Interviewer: What is the target, and where does the binder sit?

Designer: It is a C1q domain-containing protein from an amniote, possibly just one domain of it. The binder, a nanobody, sits on a largely hydrophobic patch of strands and adjoining loops. All structures and binding outcomes here are computer predictions, not measurements.

Interviewer: The target sequence is: MTTSLYEANTLYLVIFSGVYFFTFNMMKHEDVEEVYVYLMHNGNTVFSLYSYESKGKADTSGNSAVLKLAKGDEVWLRMGNGALHGDHQRFSTFAGFLLFETK

The starting nanobody is: QVQLVESGGGMVQPGGSLRLSCAASGFTFSSYWMSWVRRAPGKGPEWVSYISSSGDEADYADSVKGRFTISRDNAKNTLYLQMNSLKPEDTALYYCARVRESYLFLIIIIWGQGTQVTVSS

Numbering each chain sequentially, without an antibody scheme, how do they meet?

Designer: The binder's CDR3 loop lies alongside the target like an added strand. Binder Leu104, Leu106, Ile108 and Ile110 form backbone hydrogen bonds with target Ile15, Leu13, Leu11 and Asn9, respectively. In the binder's framework, Pro45 rests on target Leu11 and Trp76, while Trp47 meets target Leu13 and Glu74.

Interviewer: The first round is Leu106→Trp in CDR3, where leucine lies against target Leu13 and Ile15. Does it disrupt association?

Designer: Yes, association is predicted to be disrupted. No reliable pose emerges, so I can only infer that tryptophan is too bulky there. Leucine stays.

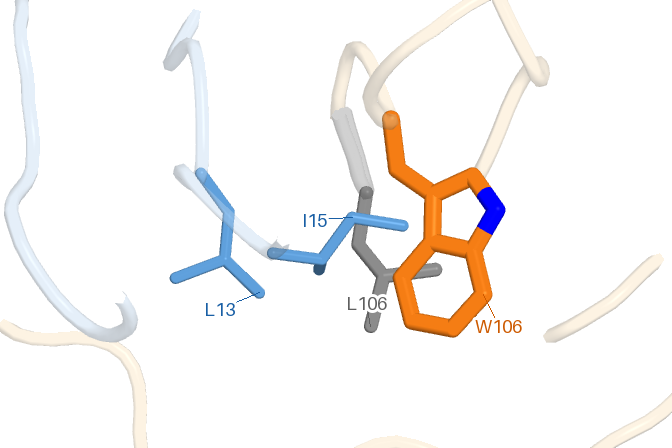
Binder Leu106→Trp beside target Leu13 and Ile15, with the old side chain gray, the new one orange and target residues blue. These views use one predicted model apiece and draw its polar contacts as dashes; the description keeps to bonds found in a majority of the models.

Interviewer: In CDR3, Leu104 touches target Phe97 and Leu98. Does Leu104→Lys cost us anything in binding?

Designer: No cost; predicted binding holds. Lysine contacts target Phe16 and Leu98 and forms a salt bridge with Glu101, but the backbone bonds to target Ile15 and Asn9 disappear. Gains and losses may cancel, and the substitution is not kept.

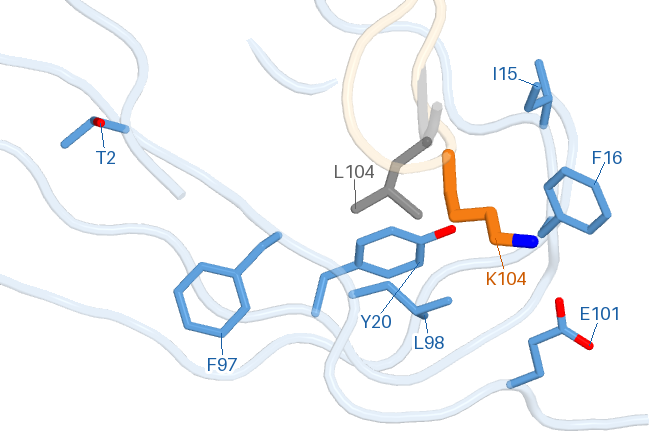
Binder Leu104→Lys with target Ile15, Phe16, Phe97, Leu98 and Glu101.

Interviewer: Ser102, also in CDR3, only grazes target Ile15. How would Ser102→Trp change engagement?

Designer: It leaves modelled engagement about unchanged. Tryptophan reaches target Thr3 and Ser4, and binder Leu104 picks up target Phe16. Small polar residues probably offer the ring little hydrophobic burial. Serine remains.

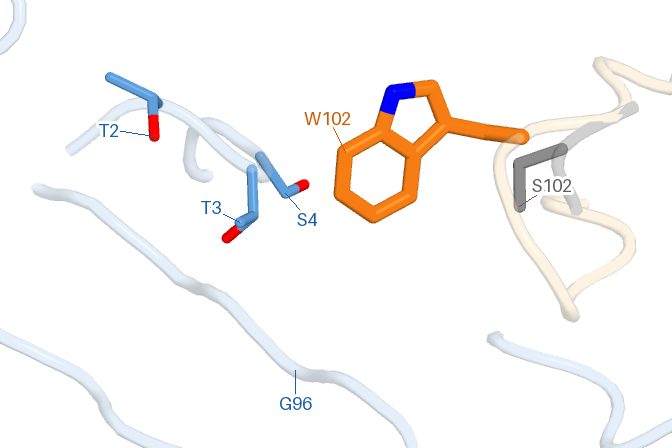
Binder Ser102→Trp with target Thr2, Thr3, Ser4 and Gly96.

Interviewer: Ile108 in CDR3 meets target Leu11 through both backbone and side chain. Is binding lost with Ile108→Tyr?

Designer: Yes, predicted binding declines sharply. The binder cannot be placed with confidence. Perhaps the long aromatic side chain cannot fit while the backbones stay paired. We keep isoleucine.

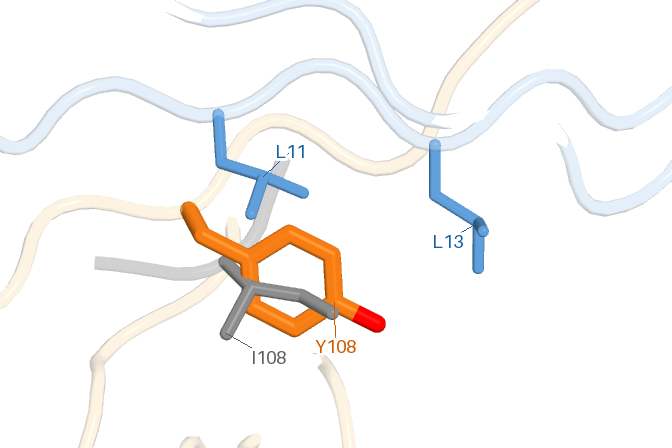
Binder Ile108→Tyr with target Leu11 and Leu13.

Interviewer: Its neighbor Ile109 brushes target Asn9 and Thr10. After Ile109→Val, does the binder bind more or less avidly?

Designer: More avidly, the prediction suggests. Valine only skims target Glu7, Asn9 and Thr10, while binder Phe105 gains contact with target Leu13. A smaller side chain that still favors a strand may let CDR3 settle, though the local contacts explain little. This becomes the working design.

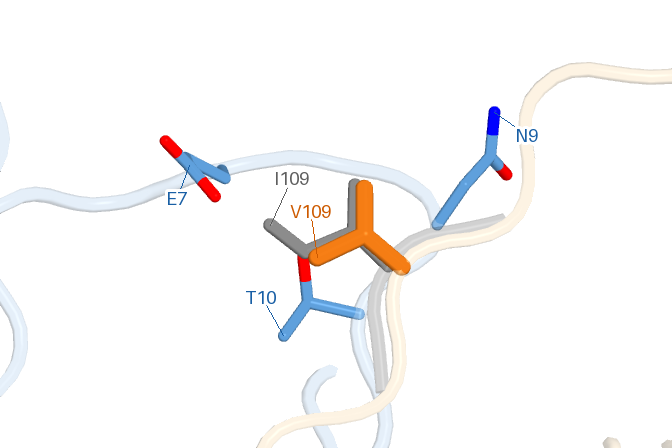
Binder Ile109→Val with target Glu7, Asn9 and Thr10.

Interviewer: Phe105 in CDR3 now nestles among target Tyr12, Leu13, Val14, Tyr20 and Phe22. Does Phe105→Asp disrupt association?

Designer: Yes, computed association is disrupted, and there is no trustworthy pose. Burying a charge among aromatic and aliphatic groups is costly, which is the likely reason. Aspartate is dropped.

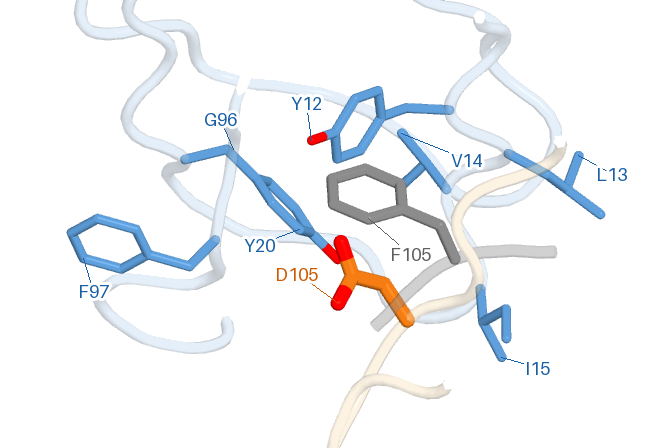
Binder Phe105→Asp with target Tyr12, Leu13, Val14 and Tyr20.

Interviewer: Arg100, early in CDR3, forms a salt bridge with target Glu7. Does Arg100→Ser cost us anything?

Designer: No, binding is expected to hold. Serine makes no lasting target contact, so the bridge probably contributes little, as is common where water competes for the charges. The working design keeps arginine.

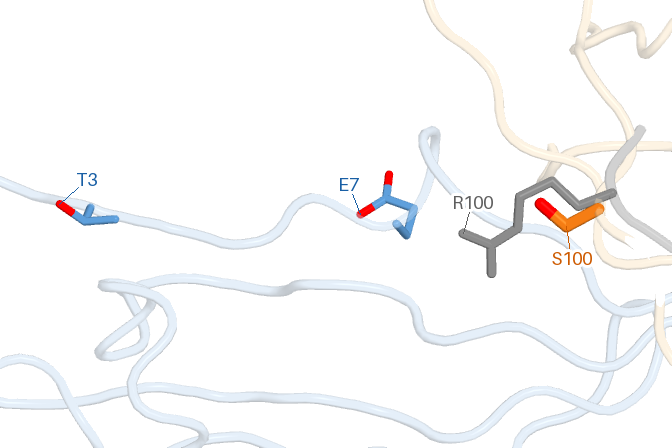
Binder Arg100→Ser with target Thr3 and Glu7.

Interviewer: Back to binder Phe105, in its pocket around target Tyr12, Tyr20 and Phe22. How would Phe105→Met change engagement?

Designer: Predicted engagement stays much the same. Methionine retains those aromatic partners and adds target Gly96, but lets go of Leu13 and Val14. Binder Leu104 trades target Phe97 for Phe16, and the salt bridge to target Glu7 goes. A flexible hydrophobic chain can apparently replace the ring, but it is not adopted.

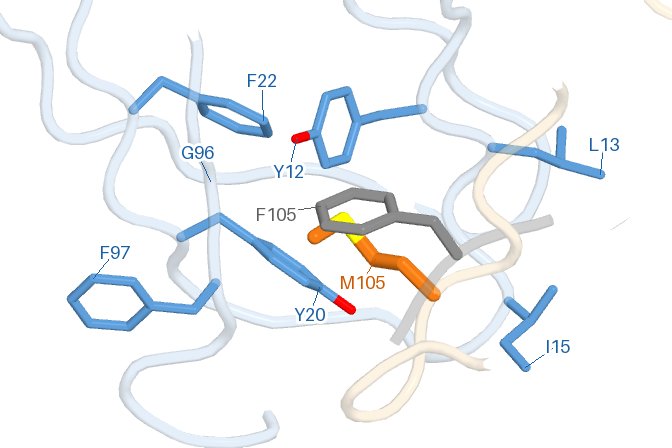
Binder Phe105→Met with target Tyr12, Tyr20, Phe22 and Gly96.

Interviewer: In the working design, Ile108 touches target Leu11 and Leu13. Is binding lost with Ile108→Val?

Designer: Yes, modelled binding declines. Valine preserves the backbone bond and packing with target Leu11 but no longer reaches Leu13. Taken with tyrosine, that suggests a narrow size preference, so isoleucine stays.

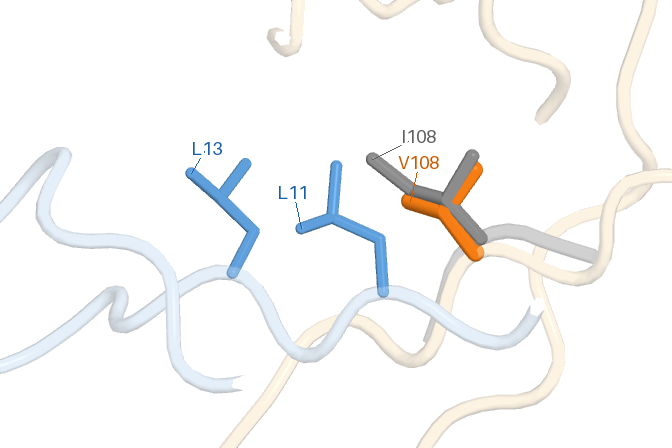
Binder Ile108→Val with target Leu11 and Leu13.

Interviewer: Binder Leu104 currently bonds to target Ile15 and leans on Tyr20, Phe97 and Leu98. After Leu104→Phe, is binding more or less avid?

Designer: Apparently neither; predicted binding looks unchanged. Phenylalanine keeps those partners except Tyr20. Elsewhere, binder Ile108 loses target Leu13, and binder Ile110 loses its bond to target Asn9. Extra bulk seems to bring no net benefit, and we leave it out.

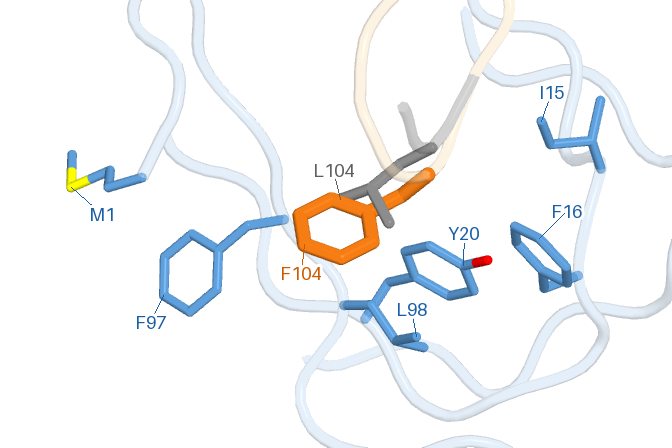
Binder Leu104→Phe with target Ile15, Tyr20, Phe97 and Leu98.

Interviewer: Leu104→Gly removes that same side chain from target Tyr20, Phe97 and Leu98. Does it disrupt association?

Designer: No, association is predicted to be strongly promoted. Glycine's backbone hydrogen-bonds with the backbones of target Ile15 and Phe16, and also with Tyr20. Binder Tyr103 takes up target Leu98, while binder Phe105 shifts from target Leu13 and Val14 to Gly96 and Phe97. The salt bridge to target Glu7 is lost.

Glycine probably allows a close approach or backbone bend that leucine, lysine and phenylalanine resist, with its neighbors covering the vacated surface. It joins Val109 in the working design.

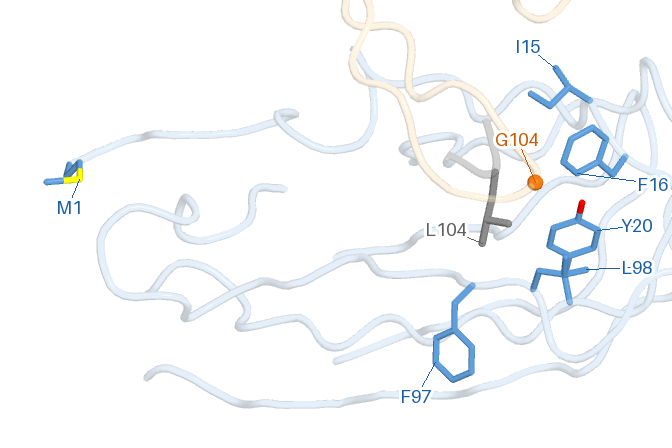
Binder Leu104→Gly with target Ile15, Phe16, Tyr20, Phe97 and Leu98.

Interviewer: Ile107 in CDR3 rests against target Tyr12. Does Ile107→Phe cost us anything?

Designer: Yes, some predicted binding is lost, although phenylalanine touches target Thr10 as well as Tyr12. The contacts don't explain the decline. Possibly isoleucine's branching near the backbone supports the strand better. We retain it.

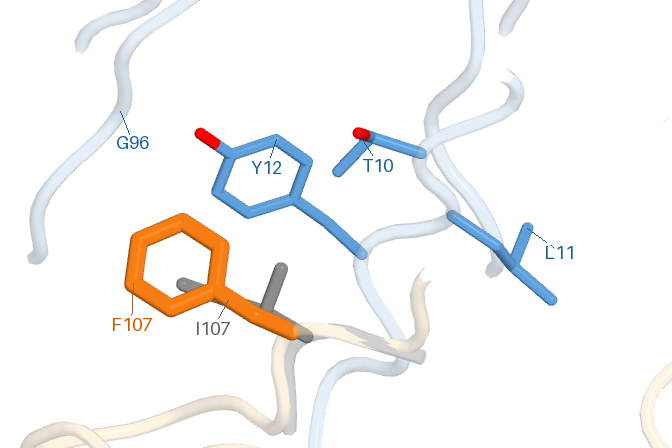
Binder Ile107→Phe with target Thr10, Leu11 and Tyr12.

Interviewer: Tyr103 in CDR3 lies on target Phe16 and Leu98. How would Tyr103→Pro change engagement?

Designer: It leaves computed engagement about level. Proline makes only glancing contact with target Tyr20 and Leu98. Either tyrosine's packing matters little or proline's rigidity compensates for it. Tyrosine stays.

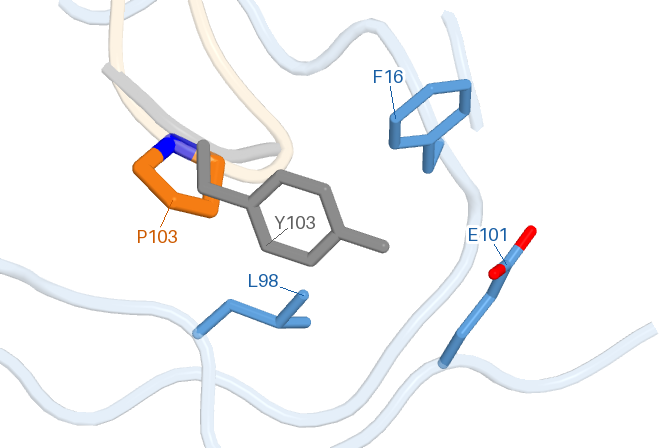
Binder Tyr103→Pro with target Phe16, Leu98 and Glu101.

Interviewer: Ile110, at the end of CDR3, pairs with the backbone of target Asn9. Is binding lost with Ile110→Val?

Designer: No, it's preserved in the prediction. Valine keeps that bond and adds another hydrogen bond to the same residue. The interaction seems to depend on the backbone, which either amino acid supplies. The working design is unchanged.

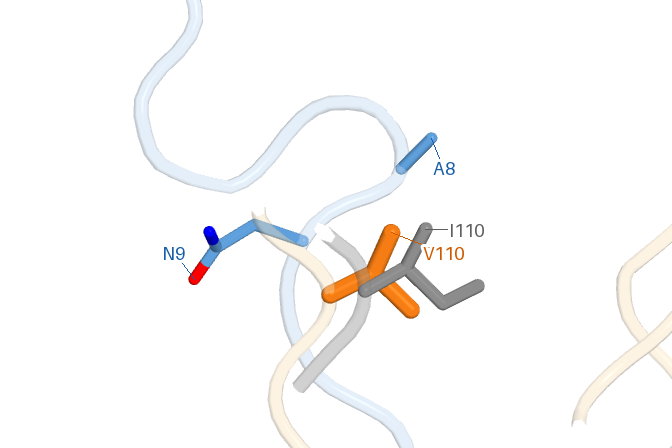
Binder Ile110→Val with target Ala8 and Asn9.

Interviewer: With glycine beside it, binder Phe105 contacts target Tyr12, Tyr20, Gly96 and Phe97. After Phe105→Leu, does the binder bind more or less avidly?

Designer: More avidly, going by the prediction. Leucine keeps target Tyr12, Tyr20 and Phe97, gives up Gly96, and reaches Val14 and Phe22. Its compact branched shape may fit the pocket better, outweighing the lost bond between binder Gly104 and target Phe16. The substitution is carried forward.

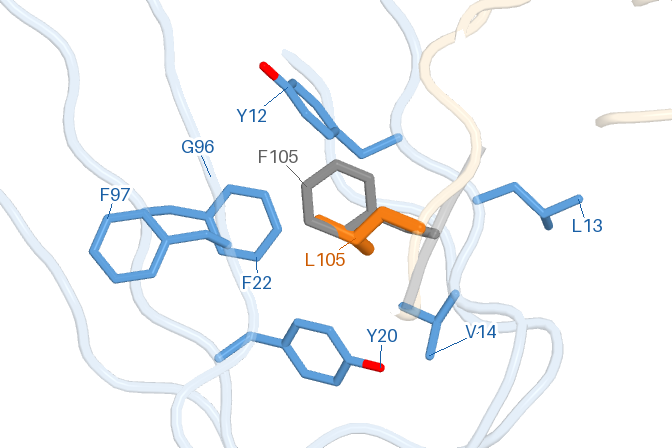
Binder Phe105→Leu with target Tyr12, Val14, Tyr20, Phe22 and Phe97.

Interviewer: This round moves to CDR2, where Ala58 has no consistent target contact. Does Ala58→Thr disrupt association?

Designer: No, modelled association is essentially unaffected. Threonine finds no steady partner either, presumably because it lies away from the interface. Alanine remains.

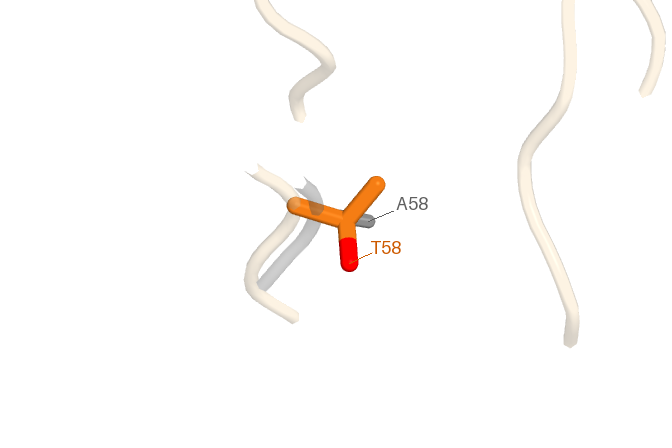
Binder Ala58→Thr, with no target residue near enough to draw.

Interviewer: Which design comes out best overall?

Designer: The one carrying Leu104→Gly + Phe105→Leu + Ile109→Val. It is predicted to bind far better than the start, with a confidently modelled interface.

Its sequence is: QVQLVESGGGMVQPGGSLRLSCAASGFTFSSYWMSWVRRAPGKGPEWVSYISSSGDEADYADSVKGRFTISRDNAKNTLYLQMNSLKPEDTALYYCARVRESYGLLIIVIWGQGTQVTVSS

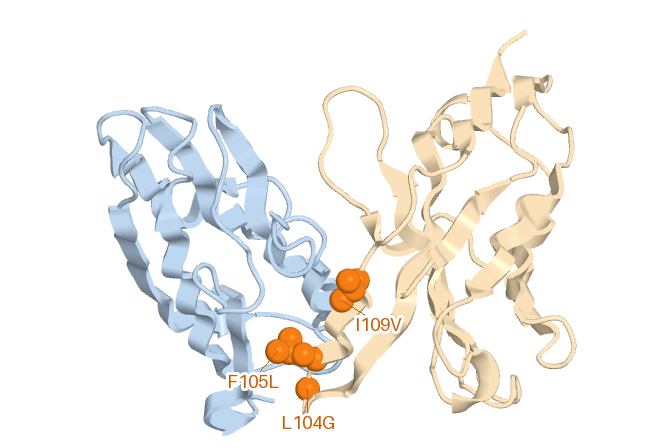
The final complex, with the target pale blue, the binder pale orange and side chains that differ from the start as orange spheres.

Interviewer: So what does this target want from a binder?

Designer: The predictions favor an extended CDR3 whose positions 104, 106, 108 and 110 pair with the backbone of target Ile15, Leu13, Leu11 and Asn9. Binder framework residues Val37, Pro45 and Trp47 add packing across target Leu11, Leu13 and Trp76, though no round tests them.

On the binder, they favor glycine at 104 and a hydrophobic side chain at 105 for the pocket around target Tyr12, Tyr20 and Phe22. Leucine does best there, although it is tried only beside glycine. They also prefer medium-sized aliphatic residues along the strand: leucine at 106 and isoleucine at 107 and 108, followed by the smaller valine at 109. Position 110 accepts isoleucine or valine, and the substitutions tried at 58, 100, 102 and 103 make little difference.

The predictions argue against aspartate at 105, large aromatics at 106 through 108, and shortening 108 to valine. Added contacts alone are a poor guide here: what seems to count is close backbone pairing, with side chains sized to allow it.